The target is an ester cyclase from Actinomycetota.

Target sequence: MSDYKALVQEMFRAIAAGGDVDAAVDRYLAEDFVEHEEIPGMDNTRDTPRQLFTMMQTAISDFHVDVHDLIQEGDKVVARVSFVGTHTDEFMGIPARGNPVSINAIDVLQFRGDQCVAHWGVMDMADALAQMGAGPPA

Starting minibinder sequence: GDDDELEEEIKEVEKEERKVATRISMLRMYFVFQAELYEMYKEEAKESDNPEEYDPYIKRAEEAMKRLKKKIKDAEKELKEVRKKLEKLRKKQ

Computed backbone of the complex, before any changes:
């Protein structure tokens, strides 16, 4: 019941390349889920992670999530992860150049029973842009 | 029967509508992201000893916005056509 770290690992495995993102969102994110990460052009519902995971699966070949750390306190898990693969289709308005990508992120996930009800997070988009050949020189 | 076939066709067109609407939403998010990059690069150039280093990145973001705006307009036309088809089918019910 209280091993939310295992649920986080299961969820990240479910959205990897070949996974059914819609099924994963329906299973692991509650209907009243709130997205607290402010992402341009997206709302604060579970449609936001649905769209983001779909975009990543589409744009990144062999898409998967490397989980580096999982820390649980009460009903929250902090996950230190990388979103990994090869950039082979347009992502965020950036044309693909076939570069390997590893996008570092910190996620905080709050649980109620076996479903996540809230997410806060950051992604290192400056480094991601550089990896995709789209950012300015340092 | 004929009612079953019509209902199934409506469901297929409703699925098409949702796919096009989702794609428009994603394209709009891409546009907003590029617009924020554009503004960020312009602001950083003002603070830079070498503002000209930012010119190609400002231009890249601007060109991406133009391309995305066209894709959005094209997808909005597609959505309008799908919705007309759906309206026509629903009137047959």
């Amino acid at each position: 019941m209280s091993d939310y770290k295992a649920l986080v690992q299961e969820m990240f495995r479910a959205i990897a390349a070949g996974g059914d993102v819609d099924a994963a969102v329906d299973r692991y994110l509650a209907e009243d889920f709130v997205e607290h990460e402010e992402i341009p052009g997206m709302d604060n519902t579970r449609d936001t992670p649905r769209q983001l995971f779909t975009m990543m699966q589409t744009a990144i070949s062999d898409f998967h999530v490397d989980v580096h750390d999982l820390i649980q306190e009460g009903d929250k898990v902090v996950a230190r992860v990388s979103f990994v693969g090869t950039h082979t289709d347009e992502f965020m308005g950036i044309p693909a150049r076939g570069n390997p990508v590893s996008i570092n992120a910190i996620d905080v996930l709050q649980f109620r029973g076996d479903q996540c009800v809230a997410h806060w997070g950051v992604m290192d988009m400056a480094d991601a842009l550089a990896q995709m050949g789209a950012g300015p020189p340092a | 029967g004929d009612d079953d076939e019509l209902e199934e066709e409506i469901k297929e067109v409703e699925k098409e509508e949702r796919k096009v609407a989702t794609r428009i939403s994603m394209l709009r998010m891409y546009f907003v992201f590029q617009a924020e990059l554009y503004e960020m690069y312009k602001e950083e150039a003002k603070e830079s000893d070498n503002p000209e280093e930012y010119d190609p990145y400002i231009k890249r973001a601007e060109e991406a916005m133009k391309r995305l705006k066209k894709k959005i307009k094209d997808a909005e036309k597609e959505l309008k056509e799908v919705r007309k088809k759906l309206e026509k089918l629903r009137k047959k019910q």

All structures and binding outcomes described here are computed predictions, not measurements.

## Trial 1: M29Y

The complex between the target and the binder bearing M29Y is likely looser than with the starting design, which remains the current lead. M29, in the binder's first helix, rests against the target's M42, M55 and M92. With tyrosine there, the binder cannot be placed reliably. A flexible methionine may fit among these nonpolar side chains better than a rigid ring with a polar tip.

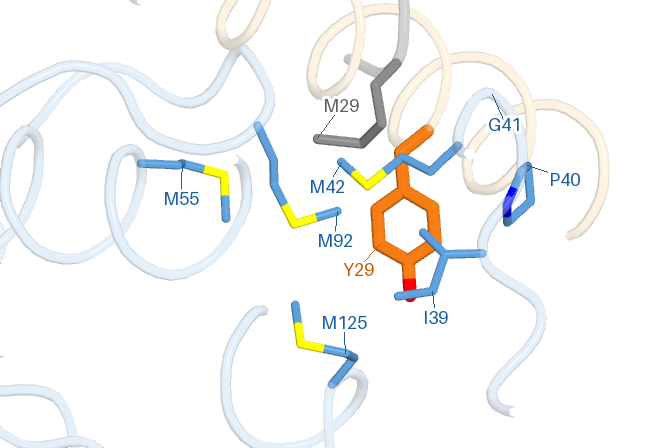
M29Y near target M42, M55 and M92, with the old side chain in gray, the new one in orange and target residues in blue. These views use one predicted model apiece and draw its polar contacts as dashes; a bond that most other predictions lack is treated as absent in the text.

## Trial 2: F33M

The F33M variant's predicted affinity for the target decreases. F33 lies one helical turn beyond M29 and touches the target's M92 and M125. The variant has no dependable modelled complex, but since methionine is also hydrophobic, the result suggests that the ring's size or flat shape matters.

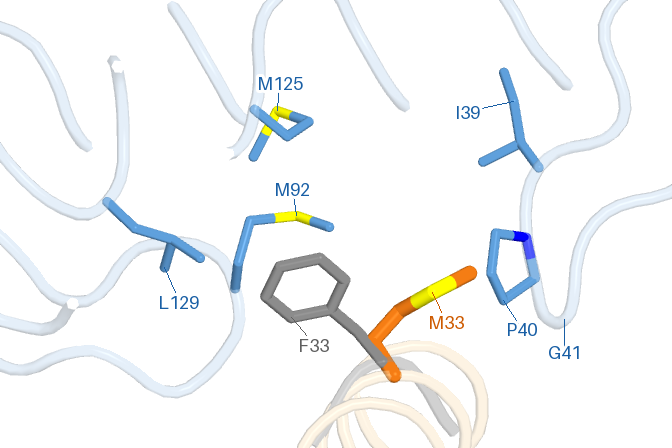
F33M overlaid on the earlier design's pose, near target M92 and M125.

## Trial 3: E36K

The E36K variant's affinity is estimated to be lower than that of the current lead. E36, further along the first helix, leans on the target's P40, while the lysine's contacts are uncertain. The replacement reverses a charge, yet E36 has no salt bridge with the target to lose, so the contacts do not explain the drop.

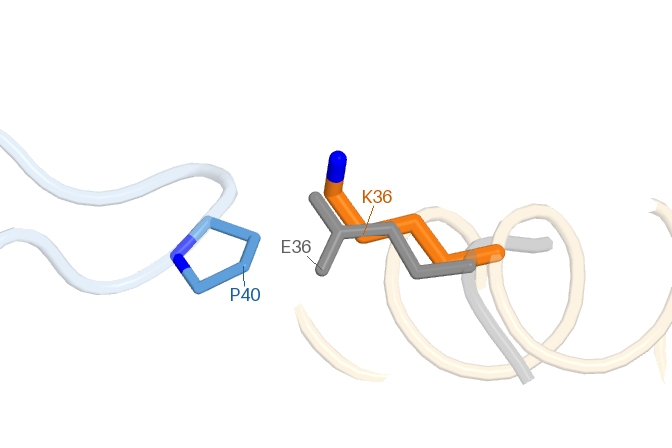
E36K beside target P40.

## Trial 4: Y30R+Y41H+L68Y+K71Q

With Y30R+Y41H+L68Y+K71Q, the complex is likely looser than with the current lead. In the lead's first helix, Y30 covers the target's M55 and its loop from E90 to G93, and Y41 meets target P136. In the second helix, L68 grazes target E90 and G93, and K71 forms a salt bridge with that glutamate. No clear binding arrangement emerges for the variant. Lost aromatic packing or the lost charge pair could be responsible, but their effects cannot be separated.

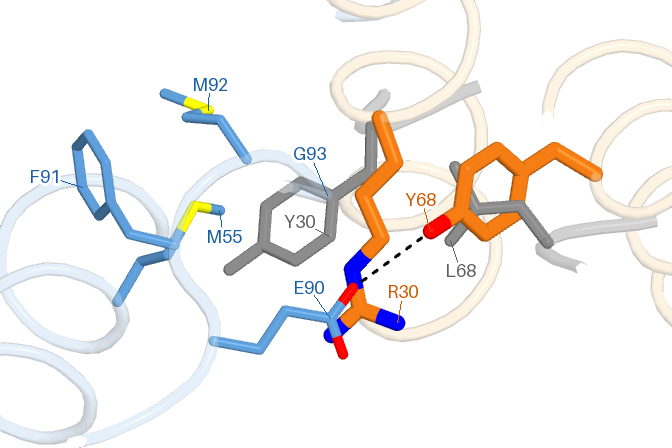
Y30R and L68Y with target M55 and E90 to G93.

## Trial 5: V32M+Q34F+E36D+L68W

Predicted affinity falls with V32M+Q34F+E36D+L68W. In the current lead, V32 and E36 both contact the target's P40. Binder Q34 hydrogen-bonds to the backbone of target M92 and lies against G93, which binder L68 also brushes. Phenylalanine's side chain cannot make that hydrogen bond, and the larger residues may crowd the target's loops. With the variant's placement uncertain, no single replacement can be blamed.

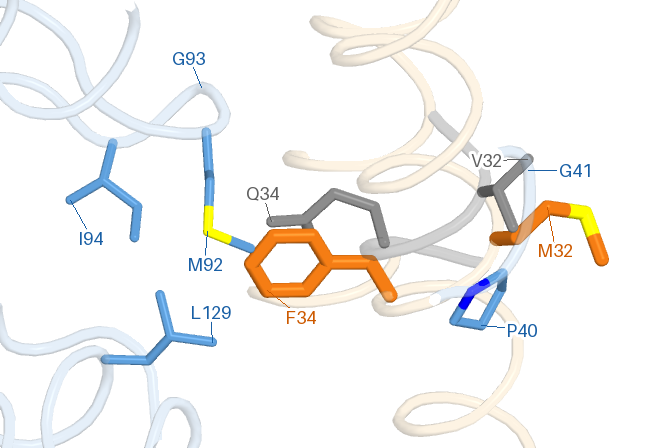
Q34F and V32M near target P40, G41, M92 and G93.

## Trial 6: Y30L

The Y30L variant is estimated to have lower affinity than the current lead. Leucine removes the broad ring that spans the target's M55 and E90 to G93, and no trustworthy complex shows what it does instead. Hydrophobic character alone is apparently not enough at binder position 30.

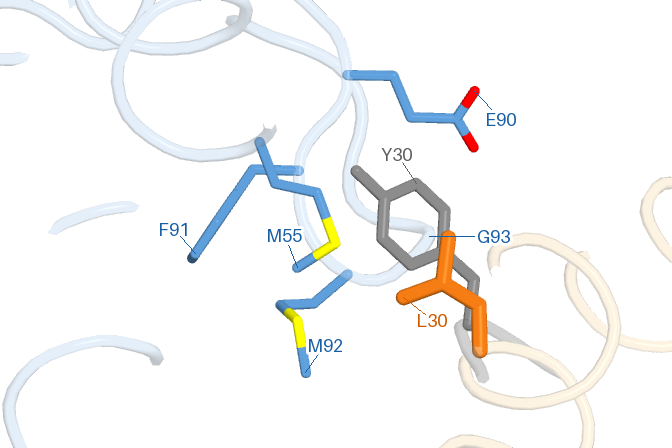
Y30L superimposed on the earlier design's pose, with target M55 and E90 to G93.

## Trial 7: F33L

The binder bearing F33L likely forms a looser complex than the current lead does. Its position on the target is also unresolved. Both leucine and methionine fall short of phenylalanine here, which supports the inference that the target's M92 and M125 favor a broad aromatic face, a common partner for methionine.

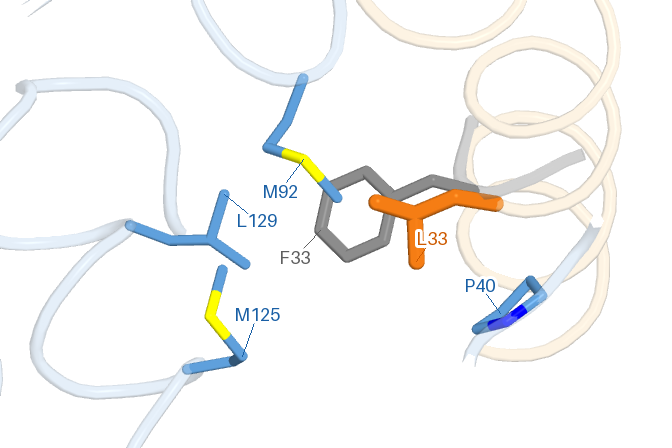
F33L laid onto the earlier design's pose, near target M92, M125 and L129.

## Trial 8: Y30V

The Y30V variant's predicted affinity is maintained, and the starting design stays the lead. Of the tyrosine's target partners, valine keeps only M92. Elsewhere, binder T22 gains contact with target Q51, and binder M29 with target I39 and L52. Against that, binder S25 loses its hydrogen bond to Q51, and some packing on target P40 and P137 disappears. These changes may cancel, and they suggest that the large ring is dispensable.

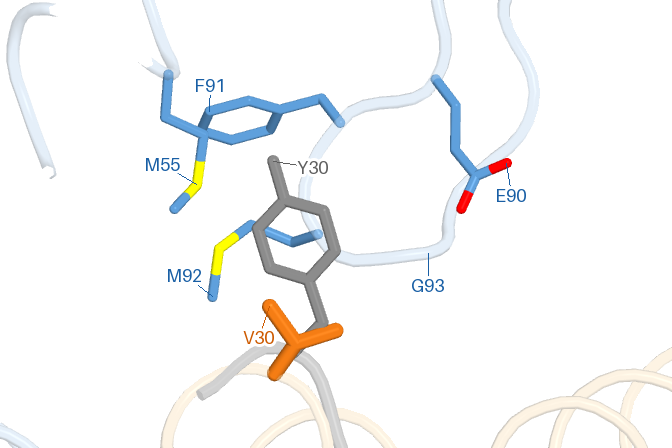
Y30V with target M55 and E90 to G93.

## Trial 9: Y54K

The Y54K variant's affinity is estimated to be below that of the current lead. Y54, in the binder's second helix, only skims the target's P136, and the lysine variant has no reliable placement. So light a contact does not readily explain the loss.

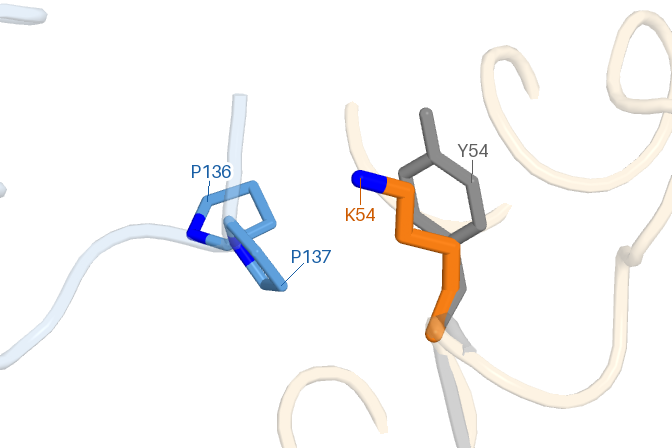
Y54K overlaid on the earlier design's pose, beside target P136 and P137.

## Trial 10: Q34L+Y41I+R60I+A64N

The complex with Q34L+Y41I+R60I+A64N is likely looser than with the current lead. Binder R60, in the second helix, sits near the like-charged target R97, but also hydrogen-bonds to the target backbone at G133 and A134. Isoleucine offers neither the repulsion nor the bonds, and leucine cannot keep Q34's bond to target M92. Binder Y41 and A64 originally touch target P136 and, faintly, G93. Losing backbone hydrogen bonds is a plausible cost, though the replacements come together and their new contacts are unknown.

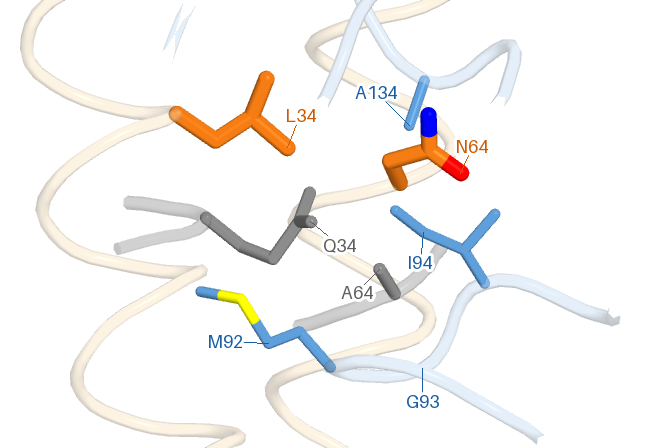
Q34L and A64N near target M92, G93, I94 and A134.

## Trial 11: Y30S

The Y30S variant's predicted affinity increases, and it becomes the current lead. Like valine, serine keeps only the contact with target M92. Binder M26 now reaches target Q51, binder Y41 hydrogen-bonds to the backbone of target A134, and binder Y54 meets target P137. Hydrogen bonds from binder S25 to Q51 and from binder R60 to A134 are lost. A very small side chain may let the helices settle more favorably, even though it touches less of the target itself.

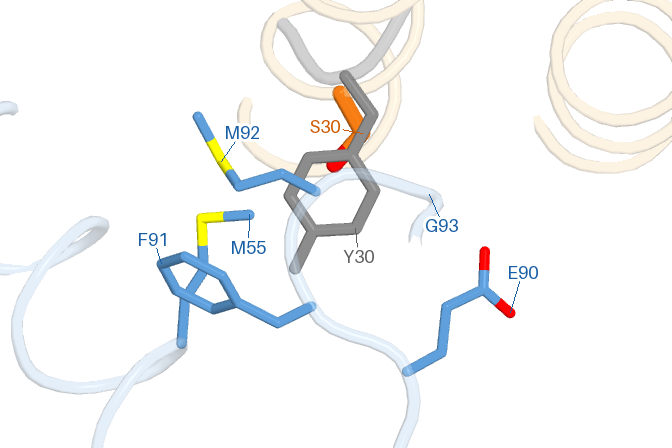
Y30S with target M55 and E90 to G93.

## Trial 12: S25N+M26I

The S25N+M26I variant's affinity is estimated to be higher than that of the current lead, and both first-helix replacements are carried forward. Where S25 only grazes the target's Q51, the longer asparagine packs against it. Isoleucine keeps methionine's partners on that target helix, Q51, T54 and M55, with a less flexible side chain. Either closer packing or reduced flexibility could help.

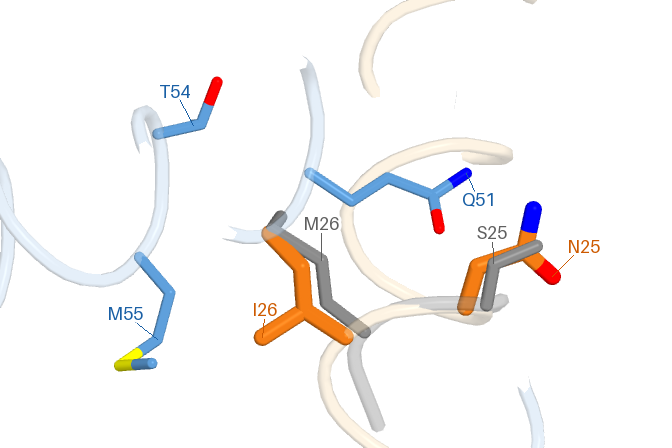
M26I and S25N beside target Q51, T54 and M55.

## Trial 13: R18Q

The complex with R18Q is likely no different in tightness, so the current lead stands. Binder R18 has no lasting contact with the target, and glutamine merely brushes target R50. This first-helix position seems too peripheral for the replacement to matter.

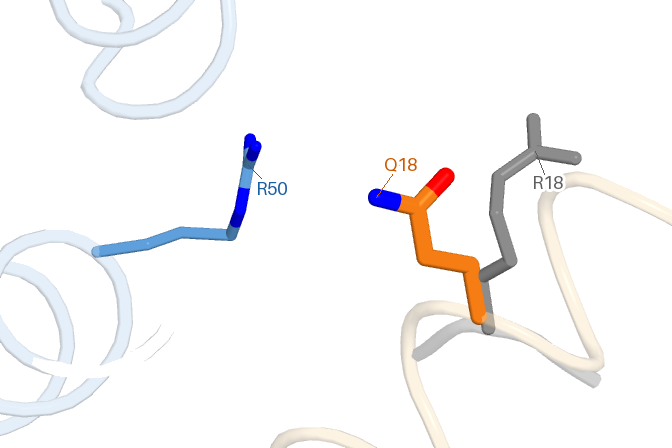
R18Q near target R50.

## Trial 14: S30N

Predicted affinity decreases with S30N, and serine stays. Asparagine retains the contact with target M92 and adds one with G93, so touching more residues is no guarantee of improvement. Its larger polar group may be costly to bury against the loop. Size cannot be the whole story, however, since tyrosine fares better than leucine at this position.

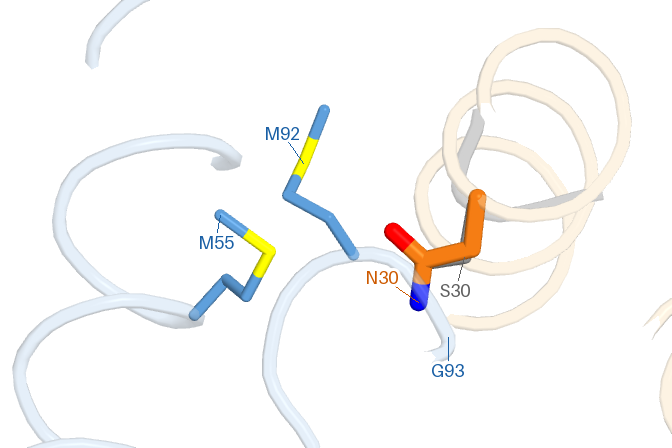
S30N with target M55, M92 and G93.

## Trial 15: Q34F+Y41F

The Q34F+Y41F variant's affinity is estimated to be close to that of the current lead, and the pair is not kept. Binder position 34 trades its hydrogen bond to target M92 and contact with G93 for nonpolar packing on target I94, L129 and A134. Lacking a hydroxyl, binder F41 loses the bond to A134, and it also leaves target P136.

The whole binder shifts. Among other changes, its R23 takes over from its R67 in a salt bridge with target E90, and its N25 gains a hydrogen bond to target Q51. The gains appear to offset the losses.

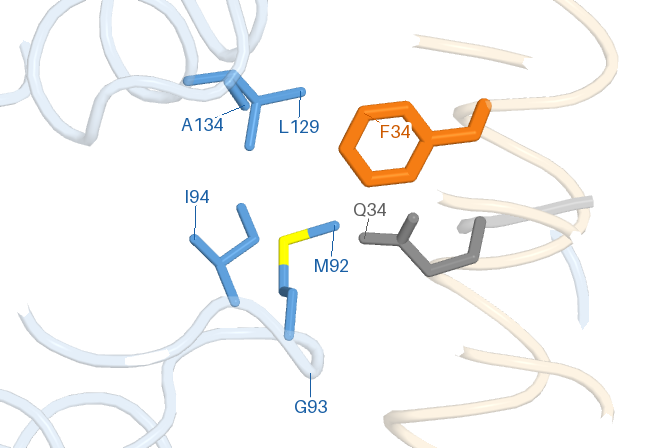
Q34F among target M92, G93, I94, L129 and A134.

## Trial 16: N50R

The binder bearing N50R likely forms a complex about as tight as the current lead's, and the lead is unchanged. Position 50 lies in a binder loop, where neither asparagine nor arginine engages the target consistently. The added charge has no evident partner there.

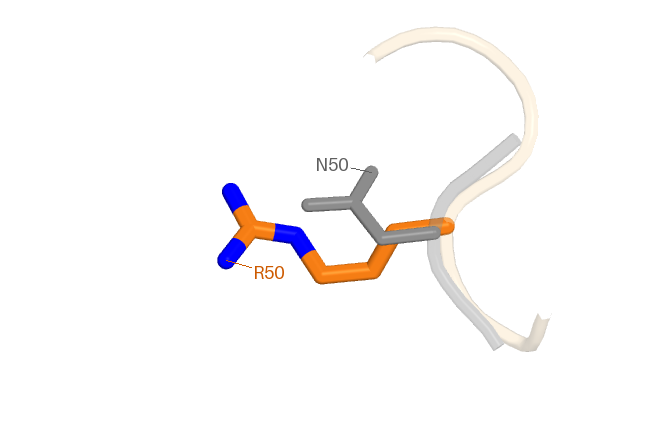
N50R, with no target residue close enough to be drawn.

## Trial 17: T22A

The T22A variant's predicted affinity rises, making it the current lead. Threonine at this first-helix position hardly touches the target's Q51, whereas the smaller alanine sits against it. Binder N25 gains a hydrogen bond to Q51, and binder N25 and I26 both reach target M42, although I26 leaves target T54. Trimming the side chain may allow a closer approach, and alanine's strong preference for helices could also contribute.

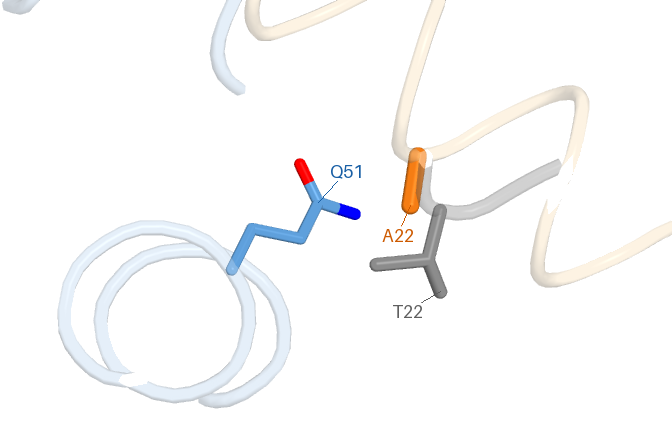
T22A beside target Q51.

## Trial 18: S30R+L68I

The S30R+L68I variant's affinity is estimated to be far lower than that of the current lead. In the lead, S30 rests on target M92 and L68 skims target E90 and G93; the variant yields no convincing arrangement. A long, charged side chain at position 30 is a reasonable suspect, given that site's sensitivity. Still, both trials with arginine there also alter binder position 68, so its effect is not isolated.

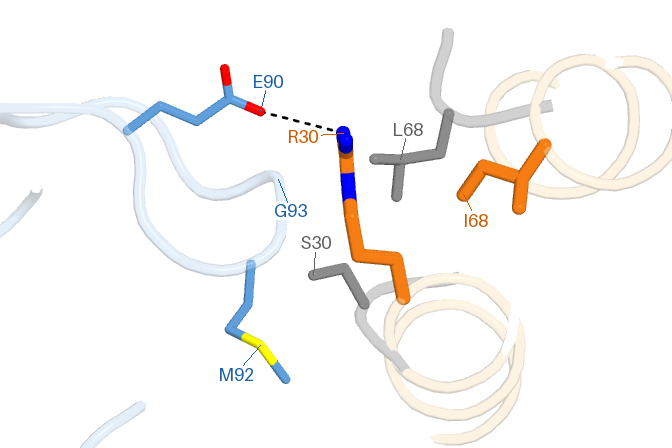
S30R and L68I near target E90, M92 and G93.

## Trial 19: A21R+V32Y+N50R+L68F

The complex with A21R+V32Y+N50R+L68F is likely tighter than with the current lead, and all four replacements are kept. Binder R21 forms a salt bridge with target D47, where alanine had no stable contact. Binder Y32 extends valine's packing on target P40 to G41, and binder F68 turns a glancing touch into packing on target M92 and G93. Flat rings suit such sites because glycine leaves the backbone accessible.

Binder F33 also gains target I94, while some contacts with target P136 and P137 disappear, as does binder R67's hydrogen bond to G93. N50R still makes no steady contact and is neutral alone, so the benefit probably comes from among the other three.

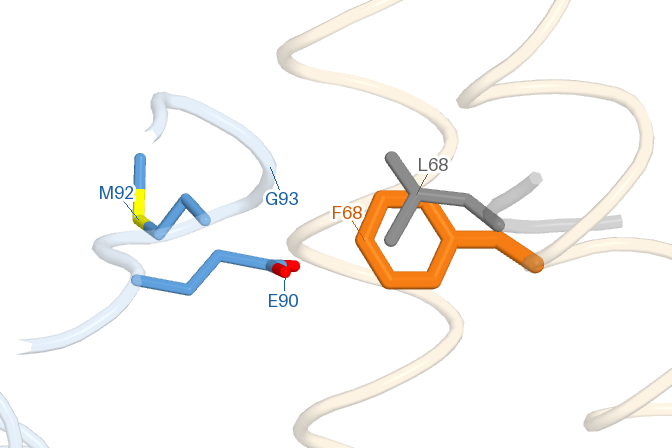
L68F beside target E90, M92 and G93.

## The resulting design

The best design overall carries A21R+T22A+S25N+M26I+Y30S+V32Y+N50R+L68F. It is predicted to bind far better than the starting design, and its interface is modelled with confidence.

Final sequence: GDDDELEEEIKEVEKEERKVRARINILRMSFYFQAELYEMYKEEAKESDRPEEYDPYIKRAEEAMKRFKKKIKDAEKELKEVRKKLEKLRKKQ

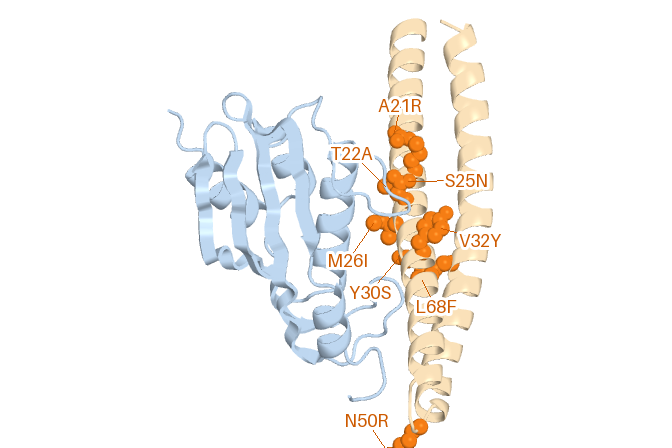
The whole final complex, with the target in pale blue, the binder in pale orange and side chains that differ from the start as orange spheres.

## What this target wants from a binder

The predictions favor a hydrophobic center on the binder's first helix. A flexible methionine at position 29 fits among target I39, M42, L52 and M92. Phenylalanine at 33 meets target M92, I94, M125 and L129, with leucine at 37 also touching L129. Beside this center, serine is the best residue tried at 30.

Facing target Q51, the favored binder residues are a small alanine at 22 and the pairing of a hydrogen-bonding asparagine at 25 with isoleucine at 26. Arginine at 21, opposite target D47, and aromatic rings at 32 and 68, against the target's loops, are supported only as a group. Binder Q34, Y41 and Y57 supply hydrogen bonds to the target backbone at M92, A134 and G135 respectively, while binder Y54 and R60 rest on target P136 and P95.

The predictions argue against tyrosine at binder position 29, methionine or leucine at 33, lysine at 36 or 54, and leucine, asparagine and possibly arginine at 30. Overall, they favor preserving the methionine and aromatic center and fitting the surrounding side chains to the target, even where that means a smaller residue with fewer contacts of its own.